# Design review: a minibinder against a Paenibacillus DUF1934 protein

The target is a DUF1934 domain-containing protein from Paenibacillus.

Target sequence: MPDMKIAGIRLLSRQDGEEVLQEMPGEVMAMGQALYVKYKEPANEQGQETRTTLKITTDTVKMIRHGAVESEQSFQQERKHPGFYRAAYTSFNLSTHTHTLVMDMQGMYGQIRWTYDLYVYDECVGHFDISVDIQEETQS

Starting binder: SYIEEIEAAIDLSTSRGRRIRKYFRALRGKLLEDFREAISGKTPAEALAIVILSLDGLAPATSNN

This is the structural model for those sequences.
Amino acid sequence: MPDMKIAGIRLLSRQDGEEVLQEMPGEVMAMGQALYVKYKEPANEQGQETRTTLKITTDTVKMIRHGAVESEQSFQQERKHPGFYRAAYTSFNLSTHTHTLVMDMQGMYGQIRWTYDLYVYDECVGHFDISVDIQEETQS
Amino acid sequence: SYIEEIEAAIDLSTSRGRRIRKYFRALRGKLLEDFREAISGKTPAEALAIVILSLDGLAPATSNN
Repeated sequence: MPDMKIAGIRLLSRQDGEEVLQEMPGEVMAMGQALYVKYKEPANEQGQETRTTLKITTDTVKMIRHGAVESEQSFQQERKHPGFYRAAYTSFNLSTHTHTLVMDMQGMYGQIRWTYDLYVYDECVGHFDISVDIQEETQS
Repeated sequence: SYIEEIEAAIDLSTSRGRRIRKYFRALRGKLLEDFREAISGKTPAEALAIVILSLDGLAPATSNN
């Protein structure tokens, strides 16, 4: 099994001038030409968890979520990718139209930022600016 | 109306509530197709709970975790 490293994950989402920040521990692993980042999302109102894997290549981020939310979304600059979203009582076809994707990585650590429009079926439900910081754990 | 009662019950004092209302409004046409069976016969409060469970995770990092 390739070595996994513990990292601090800082996920910042911006929509309509509002920010949501999530900070959590995560695991990072380089395998082939991809970096895999895994973390747990906070539990929903029913106490159910969702686990997220980011597969990061030189030009693509793929977000895979398992648990209370089952989903798959791909982000690639100036591309529209199909995806899916499944949660309690609902299952949607998604599309993500990514406008910008910038990666500033040193090995397994750094920042990835992208902007995209989210479509549920053919309806645009929002525009998002996402920033993921992956930081080497340090003792405090 | 029933749909208006559901929307009116969304807690707009939170970021989650404001996002849920935005998704709910954007998906109005599709809600009649996708959620109609699931919320049939429910009170507005019960339907809102279903709407939240269904939509809260729609975009990554947007739920009030």

Every structure and binding outcome here is predicted, not measured.

## The aromatic surface at target Y89, F92 and Y121

Round 1 applies K30→E/I50→K/N65→D to the starting binder, the first incumbent. Loop residue K30 lies against target Y121, I50 in helix 4 rests on target Y89, and N65 has no steady partner. Predicted binding is sharply reduced, and the variant cannot be placed reliably on the target. Putting a charge where isoleucine meets an aromatic ring may be costly, but the three effects cannot be separated.

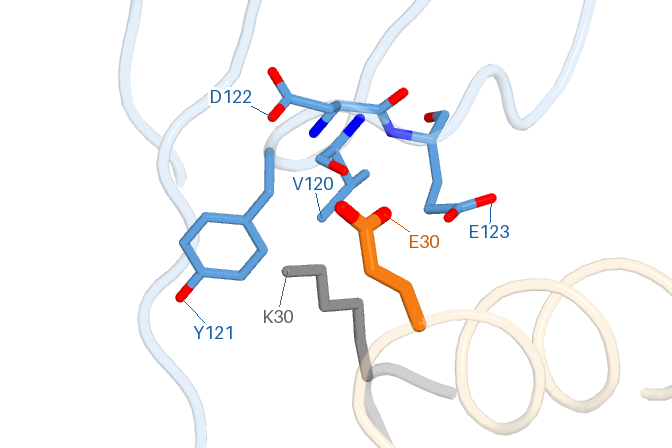
K30→E laid onto the incumbent's pose near target V120, Y121, D122 and E123, with the old side chain gray, the new one orange and target residues blue. The close-ups each come from a single predicted structure, whose polar contacts are dashed; only those that persist from model to model count as bonds in the text.

Round 2 changes only the lysine that leans on target Y121, with K30→N. The variant comes out behind in the prediction. Asparagine still reaches Y121, but binder S15, L27 and L55 lose contacts with target E18, V125 and F92, respectively. New contacts from the binder's C-terminal loop apparently do not compensate, so the cost may be spread across the interface.

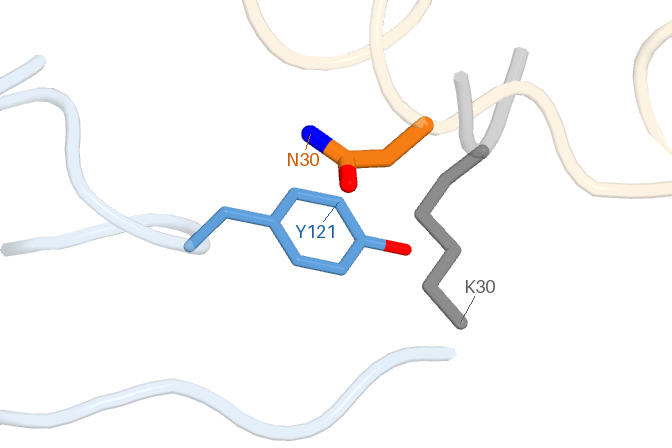
K30→N beside target Y121, with the old binder laid onto the new pose.

Round 3 pairs F35→L/S54→A. F35 in helix 3 touches target T90, as does S54 in helix 4, which also hydrogen-bonds to the backbone of target A88 and, through its own backbone, to target Y85. Predicted binding is improved, and both mutations are carried forward. L35 meets target Y89, while A54 keeps the Y85 and T90 contacts without the bond to A88. Binder Y23 gains target Q15 and F128, and binder L27 gains target Y121. Smaller side chains may let the helices settle better, though neither mutation can be credited alone.

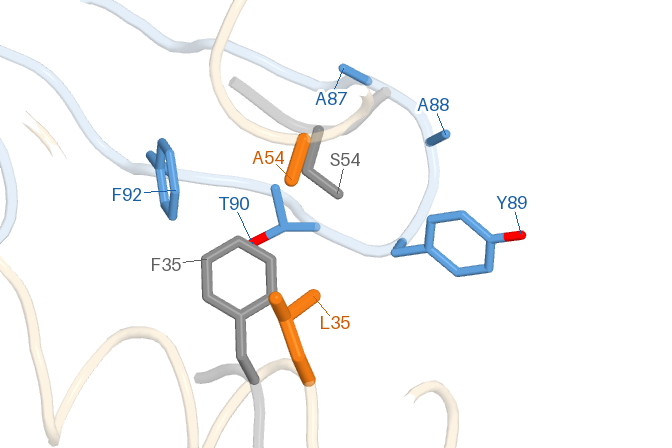
F35→L and S54→A with target A87, A88, Y89, T90 and F92.

Round 4 tries L55→I at a helix 4 position resting on target F92. Predicted binding is essentially unchanged, and the incumbent keeps leucine. Isoleucine makes the same contact, suggesting that the ring accepts either branching pattern in a nonpolar partner of this size.

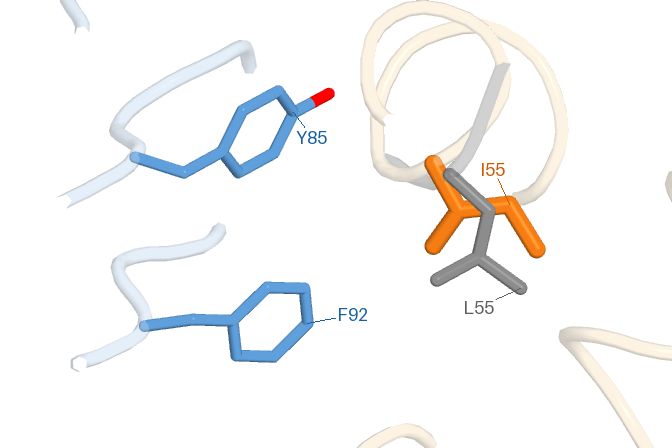
L55→I beside target Y85 and F92.

## The acidic residues and the hydrophobic centre

Round 5 introduces R16→D/R18→Y in helix 2, where R16 forms a salt bridge with target E45 and R18 forms one with target E18. Computed binding goes down steeply. The new aspartate sits near the like charge of target E18, and the tyrosine only grazes target D16 and E18. Lost charge pairing and added repulsion are the likely causes.

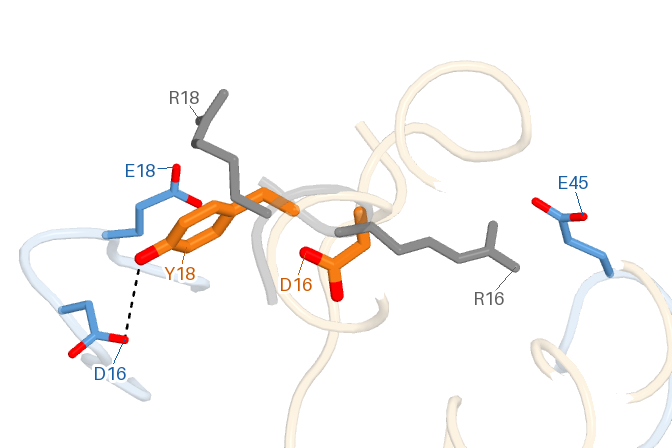
R16→D and R18→Y with target D16, E18 and E45.

Round 6 combines K30→F/L58→D. K30 lies against target Y121 and hydrogen-bonds to its backbone, while L58, in the C-terminal loop, sits among target Y85, F92 and L118. The pair is predicted to be severely damaging, and no dependable bound arrangement emerges. Burying a carboxylate among hydrophobic side chains is a plausible cause, although K30→F may contribute.

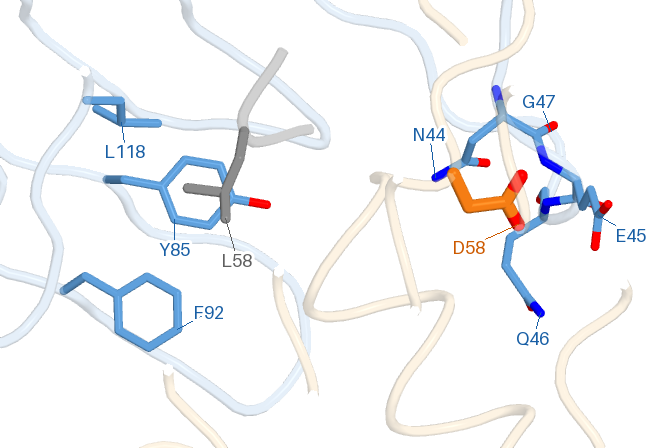
L58→D laid onto the incumbent's pose, with target residues including Q46, Y85, F92 and L118.

Round 7 makes L32→P in the loop before helix 3, where leucine has no consistent target contact. Computed binding goes up, and P32 joins the incumbent. Proline nestles against target T90 and F92, and binder D34 trades a hydrogen bond to target Y121 for contact with target Y89. Binder L31 leaves F92. Because proline restricts the backbone, it may hold the loop in a shape that suits this surface.

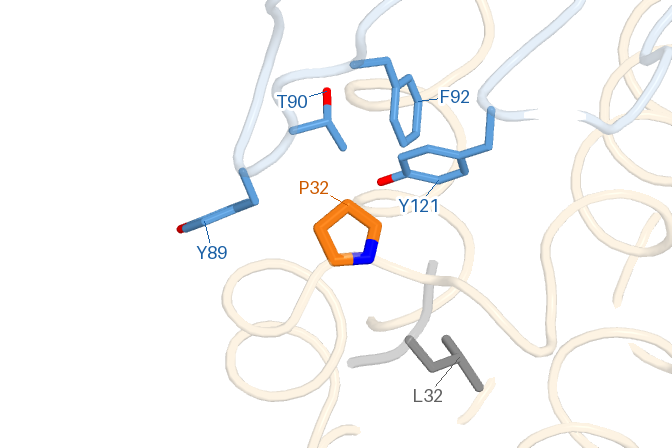
L32→P with target Y89, T90, F92 and Y121, the old binder laid onto the new pose.

## The binder's C-terminal loop and the interface margins

Round 8 tests A61→P, at a loop position touching target L11, V20 and Q22. The mutation is predicted to be tolerated, without an advantage, and is not kept. Proline retains L11 and Q22 and exchanges V20 for target E41, which looks like an even trade.

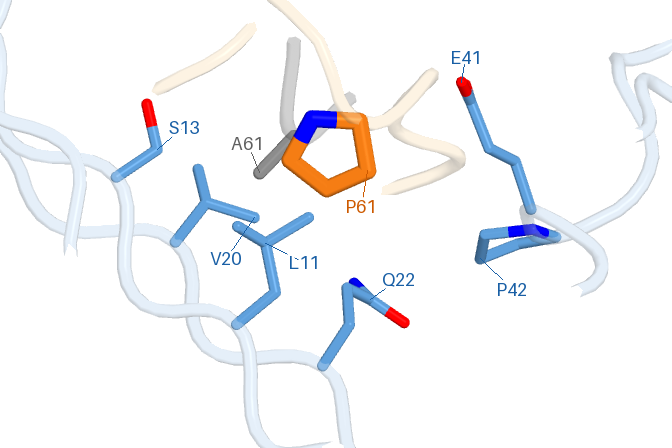
A61→P among target L11, S13, V20, Q22, E41 and P42.

Round 9 places E7→L in helix 1, where glutamate makes no lasting contact with the target. The prediction is about level, so the incumbent stands. Leucine finds no partner either, as expected away from the interface, and the contacts that shift elsewhere have little net effect.

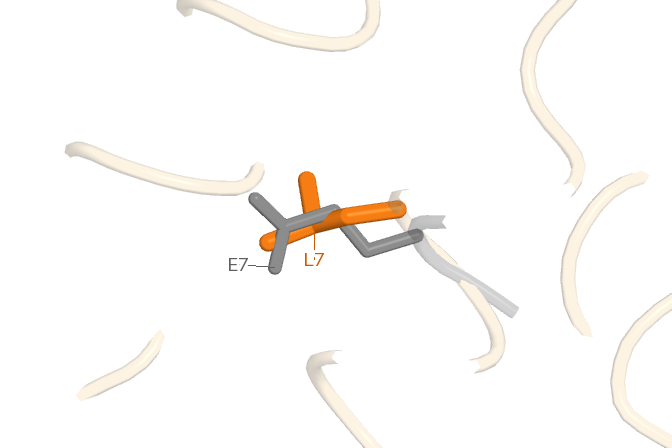
E7→L, with no target residue close enough to be drawn.

Round 10 brings together A54→Y/G57→V/P60→F. A54 touches target T90 and bonds through its backbone to target Y85, the G57 backbone bonds to target R65 and Y85, and P60 lies on target M63, F128 and I130. The variant falls far behind in the prediction and has no reliable placement. All three mutations add bulk where the chains already meet, so crowding is likely. Valine may also disfavor a backbone shape open to glycine.

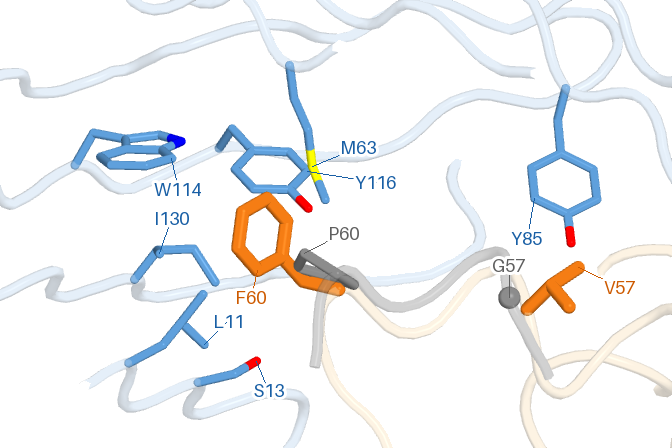
G57→V and P60→F with target residues including L11, M63, Y85 and I130.

Round 11 makes the single mutation R16→Y, replacing the arginine that lies along target E45 and pairs with its charge. Predicted binding is greatly reduced. Tyrosine finds no steady contact, the binder shifts, and its P32 and D34 lose target T90 and Y89, respectively. The salt bridge probably helps set the binder's position, which also fits round 5.

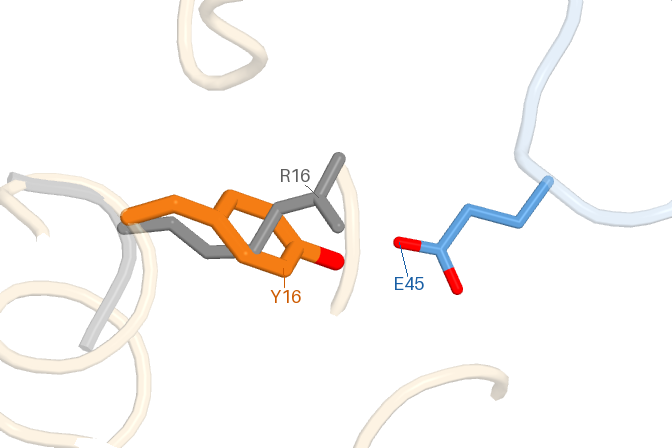
R16→Y with target E45.

Round 12 applies K30→N/L53→Y/A61→L. In the incumbent, K30 touches target Y121 and forms a salt bridge with target E123, L53 meets target Q46, and A61 contacts target L11, V20 and Q22. This variant comes out ahead in the prediction and becomes the incumbent.

Y53 keeps Q46, extends to target A88 and Y89, and hydrogen-bonds to target Q48. L61 lies against target L11 and S13, with a backbone hydrogen bond to the latter. N30 gives up the salt bridge but stays on Y121 and bonds to it through its own backbone. Since K30→N alone lowers predicted binding in round 2, the larger side chains at 53 and 61 may supply the gain. The surrounding sequence has also changed, however, so the credit remains uncertain.

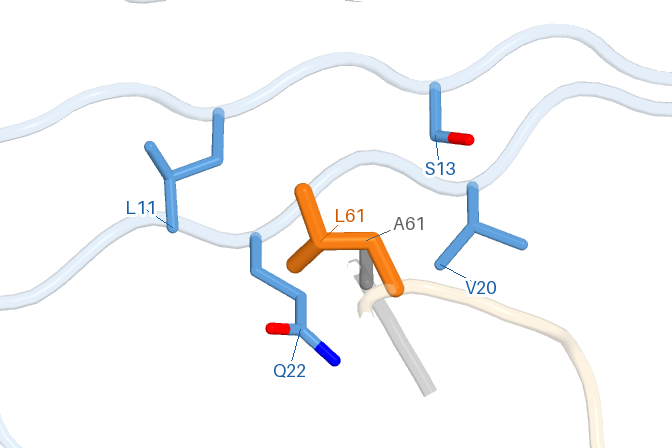
A61→L with target L11, S13, V20 and Q22.

Round 13 tries S15→N, where the helix 2 serine hydrogen-bonds to target E18. Computed binding holds about steady, and serine stays. Asparagine touches E18 without that bond, while the backbone of binder S63 gains one to the same glutamate. The serine's bond therefore seems replaceable.

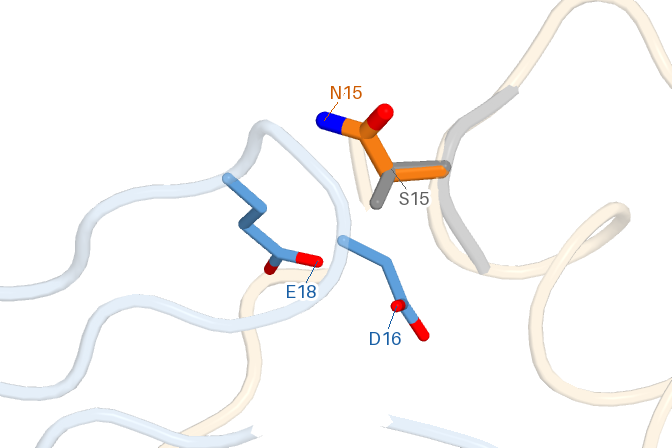
S15→N near target D16 and E18.

## Target Y85, F92 and V125 and their surroundings

Round 14 returns to the leucine resting on target F92, with L55→E. The mutation is predicted to be strongly damaging. Glutamate loses F92 and only brushes target Y85. Taken with the tolerated isoleucine of round 4, this suggests that the position needs nonpolar surface, since a carboxylate is costly to remove from water and gains little from a phenyl ring.

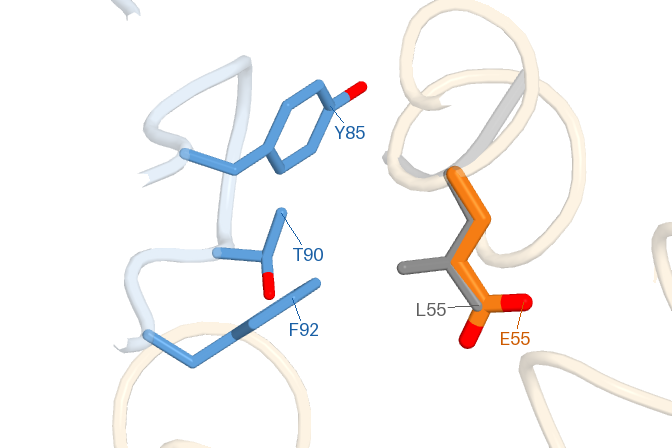
L55→E with target Y85, T90 and F92.

Round 15 combines K22→S/L27→V/L35→Y. K22 pairs with target D16 and touches target V125, L27 spans target F92, V120 and Y121, and L35 shares a backbone-to-backbone hydrogen bond with target Y89. Computed binding drops a long way. S22 keeps V125 but loses the salt bridge, V27 reaches only F92, and Y35 touches Y89 without the backbone bond. Each mutation gives something up, and any of these losses could contribute.

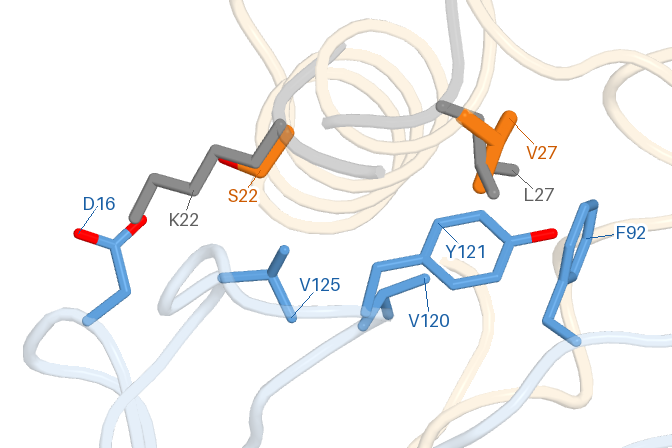
K22→S and L27→V with target D16, F92, V120, Y121 and V125.

Round 16 makes K22→R alone, at the lysine engaging target D16 and V125. Predicted binding is effectively unchanged, and lysine is retained. Arginine preserves both interactions and adds a hydrogen bond to the V125 backbone. A long, positive side chain appears sufficient, with no evident reward for the extra bond.

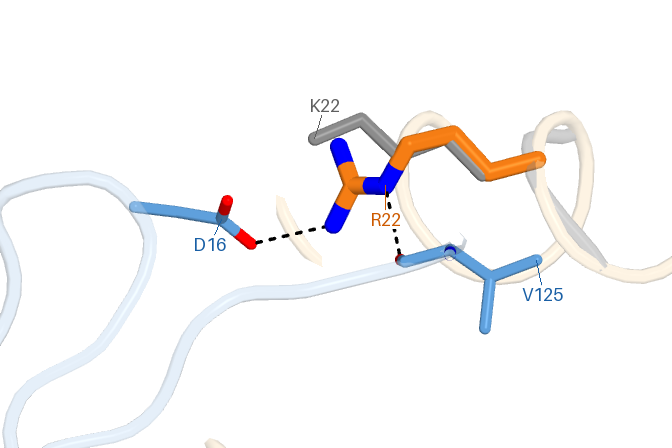
K22→R beside target D16 and V125.

Round 17 introduces L58→F/L61→Y. L58 now sits among target Y85, F92, L94 and L118, and L61 lies on target L11 and S13. The variant comes out far behind in the prediction, with no trustworthy bound structure. The rings may be too large or rigid for sites that accommodate leucine, but neither mutation is tested alone.

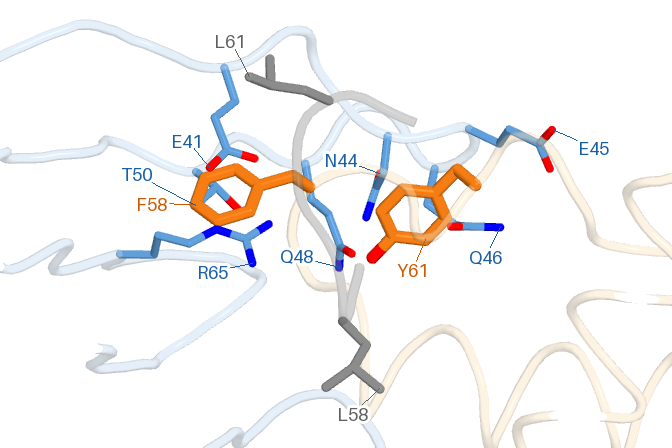
L58→F and L61→Y laid onto the incumbent's pose, with target residues including E41, N44, Q46 and R65.

Round 18 changes only the leucine in that Y85, F92, L94 and L118 cluster of the target, with L58→R. Predicted binding is heavily reduced, and the binder's position becomes uncertain. A long, charged side chain probably cannot be accommodated in this hydrophobic pocket. The variants carrying aspartate or phenylalanine here are consistent with a site that is selective for both polarity and shape.

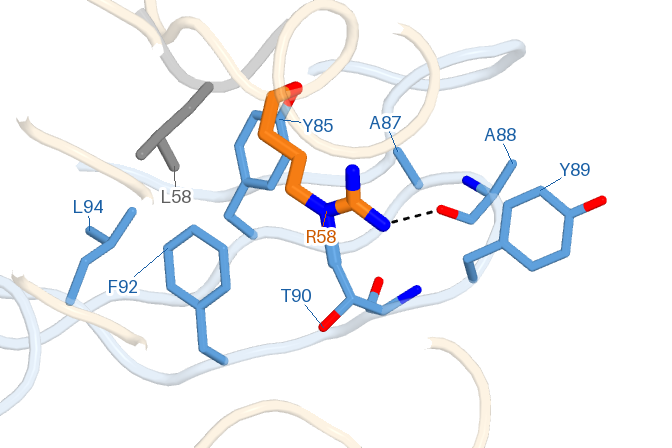
L58→R with target residues including Y85, T90, F92 and L94.

Round 19 tests D56→F at the end of helix 4, where aspartate only skims target Y85. Computed binding goes down sharply. Phenylalanine has no stable target contact, and binder L58 loses target L118. These small contact changes do not explain so large a drop; the aspartate might help shape the turn into the loop.

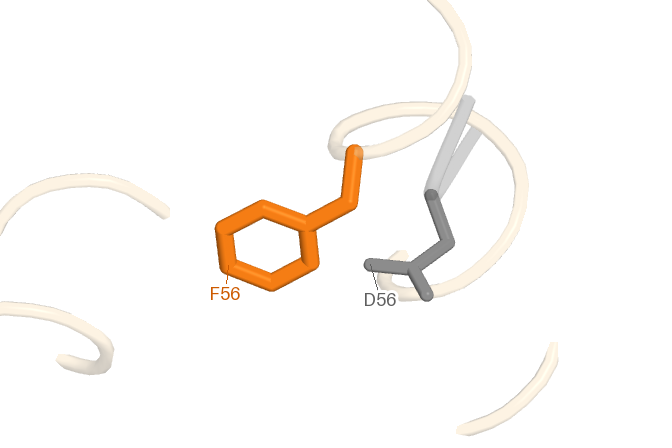
D56→F, with no target residue near enough to be drawn.

## The interface as a whole

The best design is the incumbent from round 12, which comes out far ahead of the starting binder in the prediction. It carries K30→N/L32→P/F35→L/L53→Y/S54→A/A61→L.

Final binder: SYIEEIEAAIDLSTSRGRRIRKYFRALRGNLPEDLREAISGKTPAEALAIVIYALDGLAPLTSNN

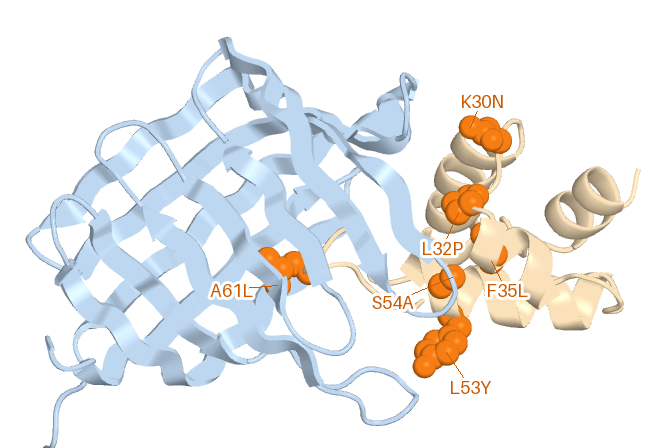
The whole final complex, with the target pale blue, the binder pale orange and side chains that differ from the start as orange spheres.

The predictions favor a nonpolar centre around target F92, formed by binder L27, P32, L55 and L58. Leucine is preferred at 58, where it also meets target Y85, L94 and L118, while 55 accepts leucine or isoleucine. Proline at 32 is the only mutation predicted to be advantageous by itself.

Toward the target's acidic residues, the predictions favor positive side chains on helix 2: arginine at 16 for target E45, and lysine or arginine at 22 for target D16. Along target Y89 and T90, the favored combination is binder L35, Y53 and a small residue at 54, although that evidence comes from grouped mutations. In the C-terminal loop, binder G57 offers its backbone to target R65, P60 covers target M63, and L61 reaches target L11 and S13. Binder positions 7 and 15 tolerate the substitutions tried.

For predicted binding, the clearest things to avoid are charge at binder 55 or 58, loss of the arginine at 16, and phenylalanine in place of D56. Grouped mutations also argue, less directly, against lysine at 50, shorter side chains at 22 and 27, and added bulk at 54, 57, 58 and 60.